# Shaping a minibinder against a peptidyl-prolyl isomerase

The target is a peptidyl-prolyl cis-trans isomerase from Cystobacterineae, possibly one domain of the full protein.

Target sequence: MRTKFLTTGLLLLTTLTACKDNPPQTTPPAAPPANTTAQQATPPPATPPPATPPPAEPPAGTQADAAPQEHGASAAPRTQAPAENPGPWQKKALSGQELFATFQTNQGDIVVKLFSKDAPLTVANFVGLSTGEQKWTDPRSGQQKENTPLYQNVIFHRVIPEFMIQGGDPLGQGIGTPGYNFEDEFKSGRTFDKPGILAMANRGPGTNGSQFFITVSTPQHLNGRHTIFGEVVKGYEVVEKISRVETAGGNKPTKDVVLKKVAISDQQPK

Starting binder, a helical protein of 82 residues: MSDDELYALDNTIDQLNKLRDYLKERAGKKPTEYMLRMERQLMRDLARALDLDFEVDDDDDVDEAFERLYEMVMRADRRRRR

This is the structural model for those sequences.
């Protein structure tokens, strides 16, 4: 049985107060390699943190605010399928061509090999949000964005040492979406059997959007639940460094860790 | 409880906590209508993930709806883990 944090059902949202309201999710002690791992099967400390929050999702199949006026009269964006009108990079991903992504962060570069053959739709979505080829809806305004990268100056809003770093939310808070969902791609048989795996965050089956995570562990409990679509080939030490920055409530870095952009290439960068 | 049910419960609780933190951070700001719809839809998705009988209407106060959902999820957590 897990210990529960049923402390506060009290949700009187006061204006801005100290941000220690979320109890520490500090499962890991700071001891580096102490996490031996053979025991990770049931780590029931303060919280059992599965890797992935469900992102917030606007009503993707519905135009709720369009109905009262007339069909489509509202500014509410229409649902976009990933790679519906694929651009050149998205076409390469959909064809199974091996691609590389360079995450340019304020902590250093991370180079990831993208598994286009294993997860073509997921890689096409990711490269499209990196290059601007993929249309998306800005969750702050409800406006559809075209020719505009989503992954520009977004933060890693949740980092946990000995687990993973998570980002790709245009809101920077864990609830944002690109305005659409798409299906999981599990047919490769890949598992979280080594660190440095790039995978999609989700809210359950078929709810992939823009949020992703890169592991610094081997979280076997995520197997078959998160699409794996890449692996770090260079800069793993940057991923580790990001995972260990100082955080406050919700495992959010106290100083922003910024993904400035994601550069896509069809050859491994030097 | 199956491994899939335990995972869904843990994942939903994690997302519920993130939504709480988000609502605290935006307290005192005026959210757009699009953001309010997004917040309500997220609550519906979280409830659906646990098969909870939760409803929120377009004019319901988000903070009050969140408190109802939080209580339902924590109650489900206590029942299903025991």
């Amino acid at each position: 049985m897990r210990t529960k944090f049923l402390t506060t059902g009290l949700l009187l949202l006061t204006t801005l107060t100290a941000c220690k309201d979320n109890p520490p999710q500090t499962t890991p002690p700071a001891a580096p390699p102490a996490n031996t791992t053979a025991q990770q099967a049931t780590p029931p400390p303060a919280t059992p943190p599965p890797a992935t929050p469900p992102p917030a999702e606007p009503p993707a199949g519905t135009q709720a605010d369009a109905a009262p006026q007339e069909h489509g009269a509202s500014a509410a964006p229409r649902t976009q399928a990933p790679a519906e009108n694929p651009g050149p990079w998205q076409k390469k991903a959909l064809s199974g061509q091996e691609l590389f992504a360079t995450f340019q962060t304020n902590q250093g570069d991370i180079v990831v090999k993208l598994f286009s053959k294993d997860a073509p739709l997921t890689v096409a979505n990711f490269v499209g949000l990196s290059t601007g080829e993929q249309k998306w809806t800005d969750p702050r305004s409800g406006q559809q964005k075209e020719n505009t990268p989503l992954y520009q100056n977004v933060i890693f809003h949740r980092v946990i040492p000995e687990f993973m770093i998570q980002g790709g939310d245009p809101l920077g808070q864990g609830i944002g979406t690109p305005g659409y969902n798409f299906e999981d791609e599990f047919k490769s048989g890949r598992t979280f059997d080594k660190p440095g795996i790039l995978a999609m965050a989700n809210r359950g089956p078929g709810t992939n959007g823009s949020q992703f995570f890169i592991t610094v562990s081997t979280p076997q409990h995520l197997n078959g639940r998160h699409t794996i679509f890449g692996e770090v080939v260079k800069g793993y030490e940057v991923v580790e460094k990001i995972s260990r920055v100082e955080t406050a409530g919700g495992n959010k870095p106290t100083k922003d860790v910024v993904l400035k952009k994601v550069a896509i290439s069809d050859q491994q960068p030097k | 409880m199956s491994d899939d049910e335990l995972y869904a419960l843990d994942n939903t609780i994690d997302q519920l906590n993130k939504l709480r933190d988000y609502l605290k951070e935006r307290a005192g700001k005026k959210p757009t209508e699009y953001m309010l719809r997004m917040e309500r839809q997220l609550m519906r998705d979280l409830a659906r993930a646990l098969d909870l009988d939760f409803e929120v209407d377009d004019d319901d106060d988000v903070d009050e709806a969140f408190e109802r959902l939080y209580e339902m999820v924590m109650r489900a957590d206590r029942r299903r883990r025991r």

The site on the target consists mostly of loops, including those carrying Pro139, Gln173, Ile175, Arg203 and Arg225, along with the strand residue Arg158 and the helical Leu222. All structures and binding outcomes here come from computation, and none has been measured.

Each candidate changes the template, meaning the best binder so far, and is compared with it.

## Candidate 1

Q: Binder Gln15, in helix 1, only grazes target Pro54, Pro55 and Gly174. Is the Q15N variant predicted to be a stronger binder?

A: Yes, far stronger, and it becomes the template. Asn15 rests against target Arg203 in a shifted pose, while binder Met38 leaves target Leu171. The shorter amide may let the helix settle more favorably.

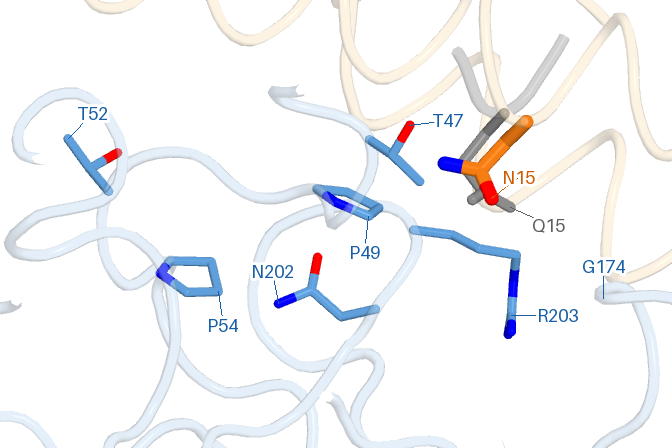
Q15N near target Gly174 and Arg203, with the old side chain gray, the new one orange and target residues blue. Dashes in these pictures mark polar contacts in a single prediction; the description keeps to bonds found in a majority of the models.

## Candidate 2

Q: Binder Lys18, in helix 1, lies against target Arg158, which is also positive. Which better describes the K18D variant in the predictions: stronger than the template, or weaker?

A: Stronger, so it is carried forward. The pose shifts, Asp18 meets target Gly174, and binder Met38 gains contact with target Ile175. Relief of charge repulsion is the likely reason.

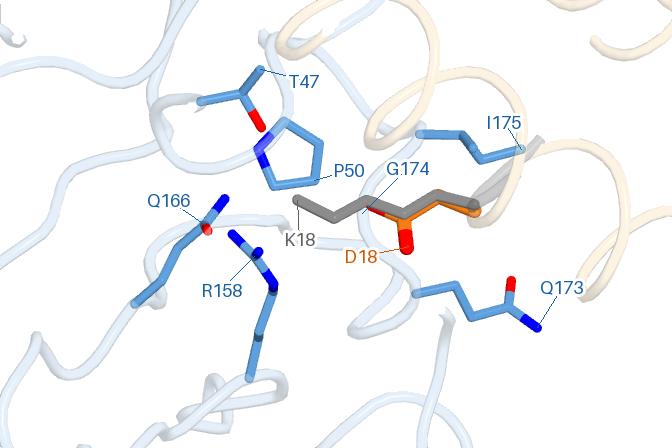
K18D with target Arg158, Gly174 and Ile175.

## Candidate 3

Q: Binder Met38, in helix 2, sits against target Pro139, Ile175 and Gly176. How is the M38L variant expected to fare?

A: About equally, so the template stays. In a shifted pose, Leu38 keeps only the Pro139 contact. Either nonpolar side chain seems adequate here.

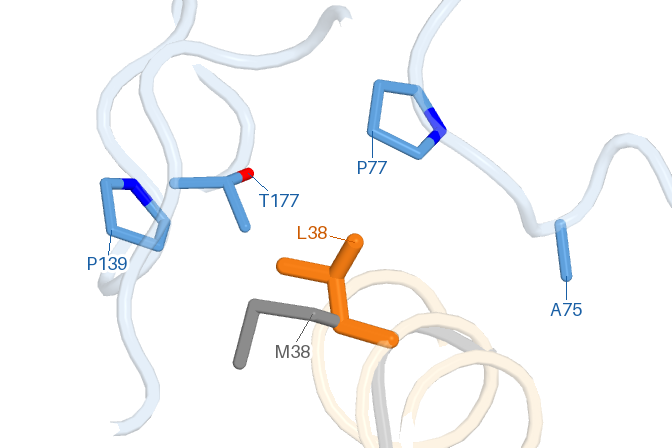
M38L near target Pro139 and Thr177, with the old binder overlaid on the new pose.

## Candidate 4

Q: Binder Tyr34, in helix 2, covers target Thr137, Pro139 and Gly142, while binder Asp10 and Gln41 make no lasting contact. Is the D10N, Y34L, Q41L variant predicted to bind more strongly?

A: No, far more weakly, and no reliable pose emerges. Losing the broad aromatic ring may hurt, but the three changes cannot be separated.

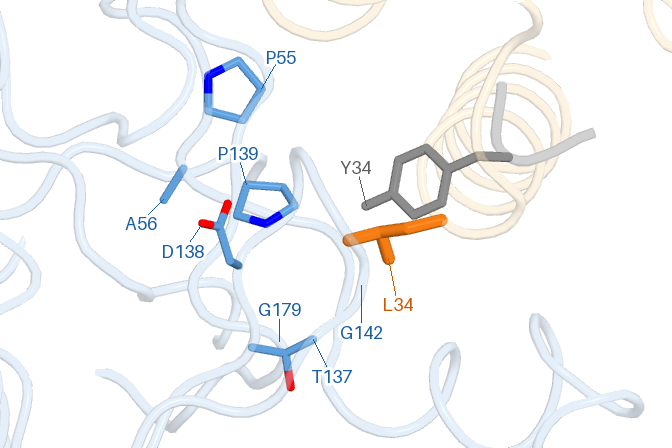
Y34L with target Thr137, Pro139 and Gly142.

## Candidate 5

Q: Binder Asp45, in helix 2, contacts target Arg203 and forms a salt bridge with it. Is the D45E variant modelled as stronger than the template, or weaker?

A: Neither, and the template stands. Glu45 keeps the salt bridge and hydrogen-bonds to target Asn181, while the shifted pose brings binder Leu46 against Arg203. The retained charge probably matters more than side-chain length.

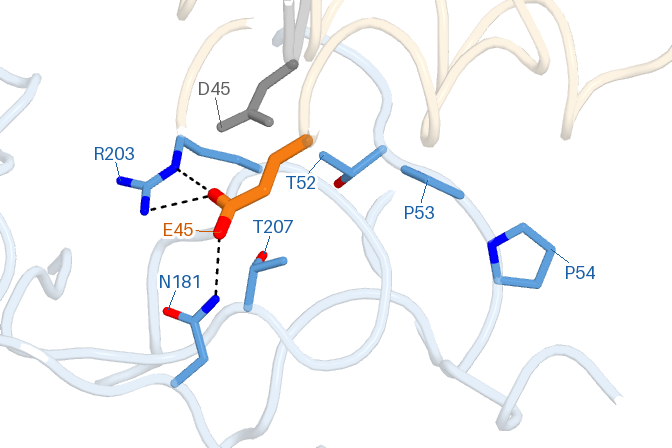
D45E with target Asn181 and Arg203.

## Candidate 6

Q: In the binder, Asp10 has no steady partner, Asp18 touches target Gly174, and Ala49 brushes target Arg203 and Gly204. How does the D10F, D18N, A49Q variant fare in the predictions?

A: Far worse, with no dependable placement on the target. Two negative charges disappear near an arginine-rich site, which could contribute, though no single change can be blamed.

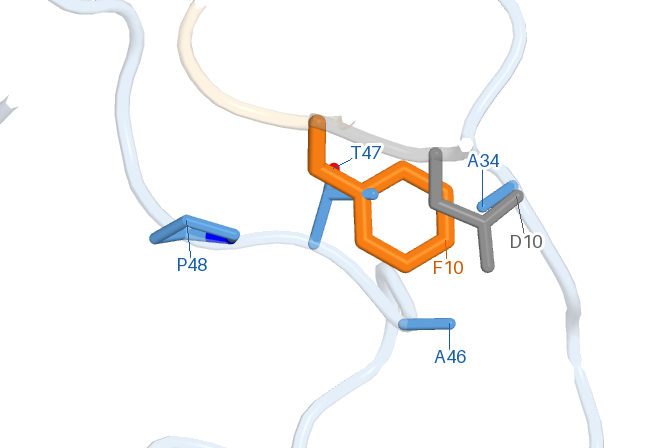
D10F overlaid on the template's pose, near target Thr47 and Pro48.

## Candidate 7

Q: Binder Tyr7, in helix 1, lies against target Leu222 and Arg225 and hydrogen-bonds to His226. Binder Tyr34 covers target Thr137, Pro139 and Gly142, and binder Met35 meets target Pro139 and Leu171. Is the Y7H, Y34L, M35F variant expected to bind more strongly?

A: No, far more weakly, and its pose is uncertain. Altering two separate contact patches together may remove too much support.

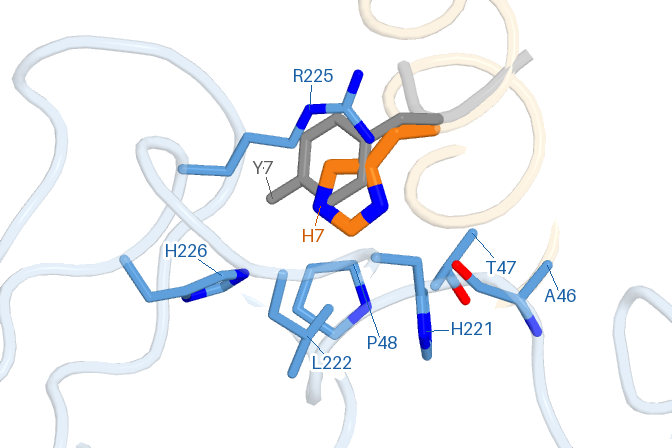
Y7H overlaid on the template's pose, with target Leu222, Arg225 and His226.

## Candidate 8

Q: Binder Tyr22, in helix 1, rests on target Gln173 and Ile175. Binder Met38 touches target Pro139, Ile175 and Gly176, and binder Asp63, in helix 3, has no steady partner. Which describes the predicted binding of the Y22H, M38L, D63E variant: stronger or weaker?

A: Stronger, and all three changes enter the template. In a shifted pose, His22 hydrogen-bonds to Gln173 and still touches Ile175. Leu38 meets Pro139 and Ile175, while Glu63 makes no lasting contact. M38L alone is neutral, so the new hydrogen bond is a plausible contributor, but its effect is not isolated.

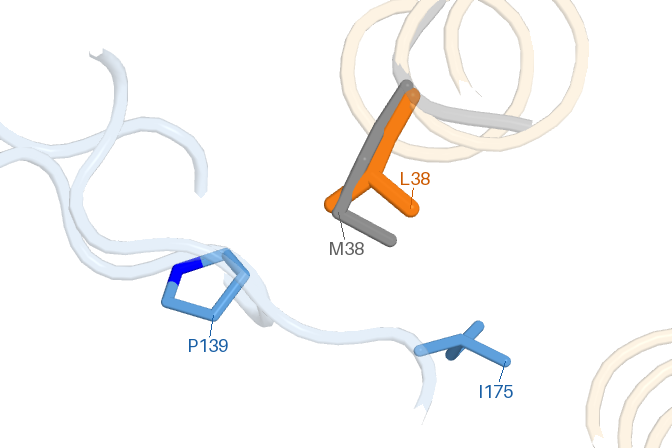
M38L with target Pro139 and Ile175, with the old binder overlaid on the new pose.

## Candidate 9

Q: Binder Asp10, in helix 1, has no consistent contact with the target. How is the D10E variant predicted to fare?

A: Far worse, and no trustworthy pose is found, although the charge is preserved. The contacts do not explain this.

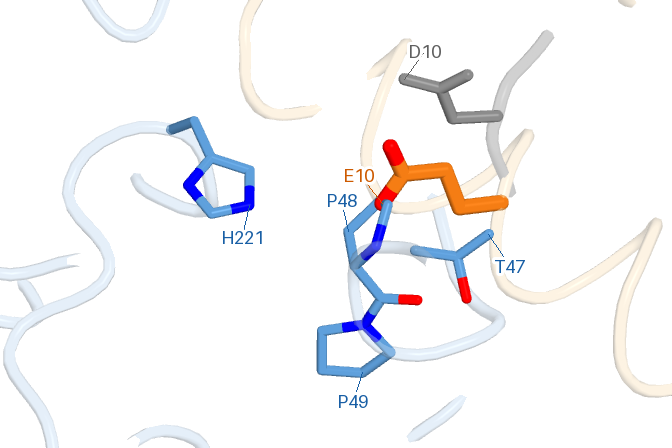
D10E overlaid on the template's pose, near target Thr47, Pro48 and His221.

## Candidate 10

Q: Binder Glu33, in helix 2, makes no lasting target contact. Is the E33D variant modelled as a stronger binder?

A: No, far weaker. The binder adopts a different pose, with Asp33 also lacking a partner. Aspartate favors helices less than glutamate does, so the effect may be indirect.

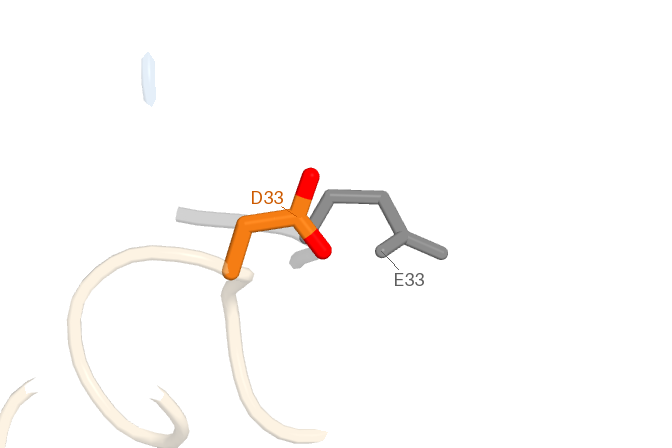
E33D with the old binder overlaid on the new pose and no target residue close enough to draw.

## Candidate 11

Q: Binder Arg78, in helix 3, has no steady partner on the target. Is the R78M variant expected to be stronger than the template, or weaker?

A: Far weaker, without a credible pose. Interface contacts offer no explanation, though the arginine might support the binder's own fold.

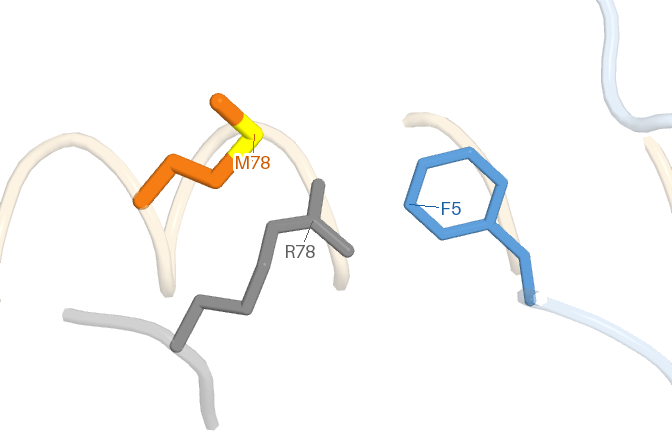
R78M overlaid on the template's pose, near target Phe5.

## Candidate 12

Q: Binder Asn11, in helix 1, lightly touches target Thr52, Asn202, Arg203 and Gly204. How does the N11F variant fare in the predictions?

A: Far worse. Phe11 presses against Asn202 and Arg203, and binder His22 adds packing with target Gln173. However, binder Asp3 loses its backbone hydrogen bond to target Arg225, and binder Tyr7 stops packing against target His226. The bulky ring probably displaces the start of helix 1.

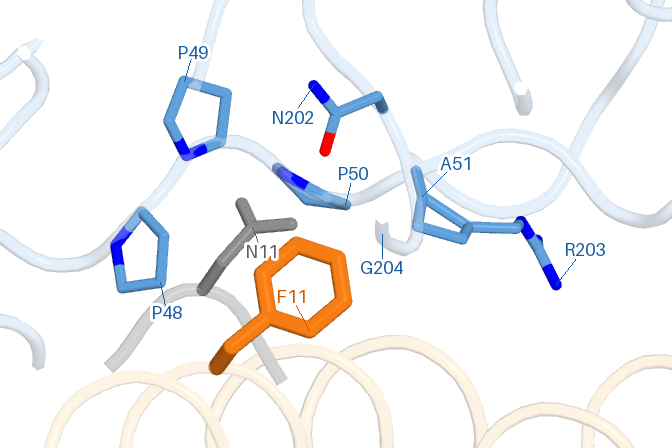
N11F with target Asn202, Arg203 and Gly204.

## Candidate 13

Q: Binder Asp10 has no persistent target partner. Is the D10S variant predicted to bind more strongly?

A: No, far more weakly, with no reliable pose. Both a longer acid and a small neutral residue fare badly here, suggesting a need for aspartate that the contacts do not reveal.

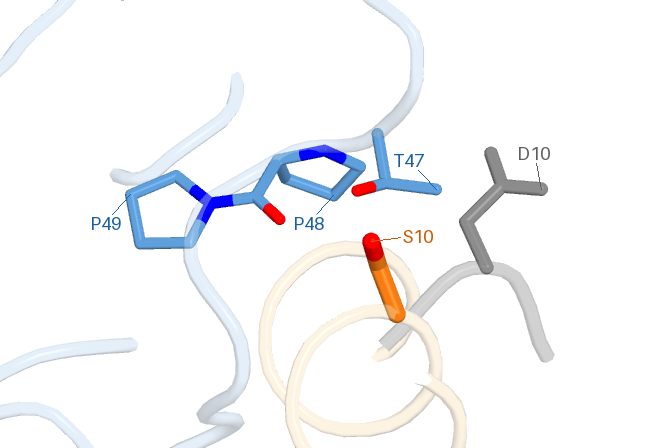
D10S overlaid on the template's pose, near target Thr47, Pro48 and Pro49.

## Candidate 14

Q: Binder Tyr7 contacts target Thr52, Leu222 and Arg225, and both touches and hydrogen-bonds to His226. Binder Tyr34 covers target Thr137, Pro139 and Gly142, while binder Arg37 has no steady partner. Which describes the Y7L, Y34S, R37N variant as modelled: stronger or weaker?

A: Weaker. Leu7 retains only Arg225, Ser34 hydrogen-bonds to the backbone of Pro139 and Gly142, and Asn37 remains unpartnered.

As the pose shifts, binder Asp10 reaches target Thr47, and binder Thr32 hydrogen-bonds to the backbone of target Arg140. Binder Asp3 loses its bond to Arg225, and binder Leu38 leaves Pro139. The new contacts apparently cannot replace the lost packing, though the changes are not tested separately.

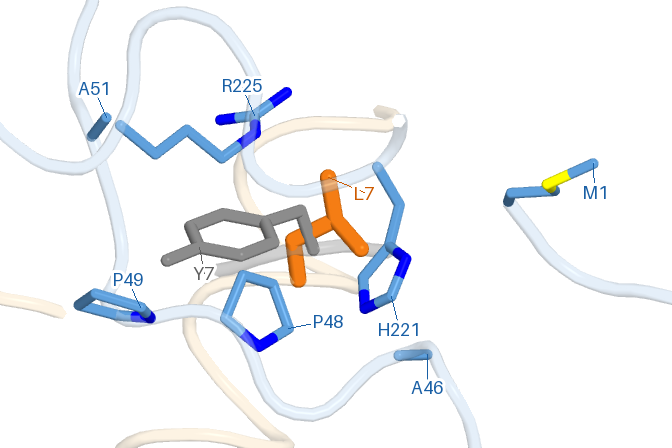
Y7L with target Pro48, His221 and Arg225.

## Candidate 15

Q: Binder Tyr34 lies across target Thr137, Pro139 and Gly142. How is the Y34M variant expected to fare?

A: Worse. The pose shifts, and Met34 keeps Pro139 and Gly142 but loses Thr137. A flat ring probably covers this proline-containing surface better than a flexible chain, consistent with the poorer predictions for candidates carrying leucine or serine here.

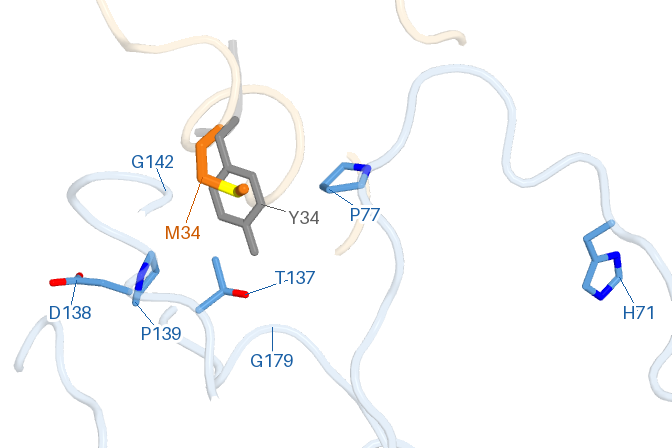
Y34M with target Thr137, Pro139 and Gly142.

## Candidate 16

Q: Binder Asn11 skims target Thr52 and Asn202 through Gly204. Binder His22 hydrogen-bonds to target Gln173 and touches Ile175, while binder Glu33 has no lasting contact. Is the N11Q, H22Y, E33P variant predicted to be stronger?

A: No, far weaker, and it cannot be placed with confidence. Extra bulk at position 11, loss of the histidine or a proline in helix 2 could each contribute.

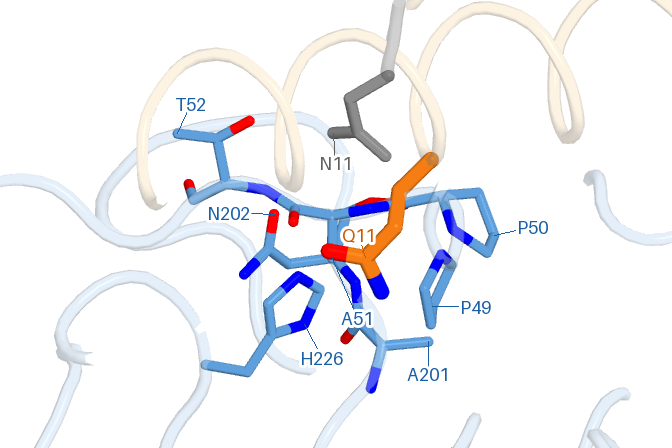
N11Q overlaid on the template's pose, near target Thr52, Asn202 and His226.

## Candidate 17

Q: Binder Tyr7 sits among target Thr52, Leu222, Arg225 and His226. Binder Leu19 grazes target Ile175, and binder Asp45 forms a salt bridge with target Arg203. Is the Y7W, L19M, D45R variant modelled as stronger than the template, or weaker?

A: Far weaker, with no convincing pose. Arg45 would face a like charge, and tryptophan lacks tyrosine's hydroxyl, but neither effect is isolated.

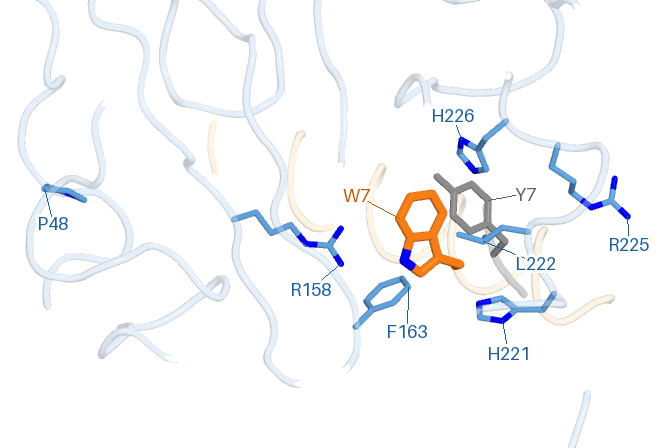
Y7W with target Leu222, Arg225 and His226.

## What this target wants

The best design is candidate 8, which carries Q15N, K18D, Y22H, M38L and D63E. It has a confidently modelled interface and is predicted to bind far better than the starting design.

Final sequence: MSDDELYALDNTIDNLNDLRDHLKERAGKKPTEYMLRLERQLMRDLARALDLDFEVDDDDDVEEAFERLYEMVMRADRRRRR

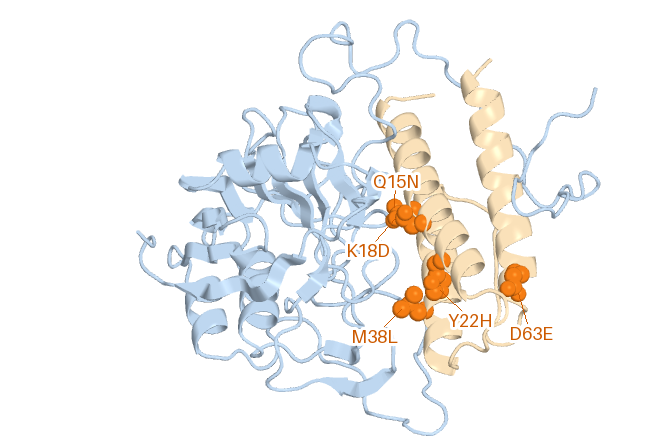
The final complex, with the target pale blue, the binder pale orange and side chains that differ from the start as orange spheres.

The predictions favor acidic binder residues facing the target's arginines: Asp4 at Arg225, Asp14 at Arg158, and aspartate or glutamate at position 45 for Arg203. They also prefer aspartate to lysine at binder position 18, and asparagine to glutamine at 15.

Two binder tyrosines appear to anchor the interface, Tyr7 by target Leu222, Arg225 and His226, and Tyr34 over target Pro139. Binder His22 and Glu25 hydrogen-bond to target Gln173. Nonpolar binder residues at 35, 38 and 42 cover target Leu171, Pro139 and Ile175, with methionine or leucine serving at 38.

The predictions argue against positive charge facing the target's arginines, a bulky residue at binder position 11 and the tested replacements for Tyr34. They also favor keeping binder Asp10, Glu33 and Arg78, since a residue with no steady target contact is not necessarily free to change.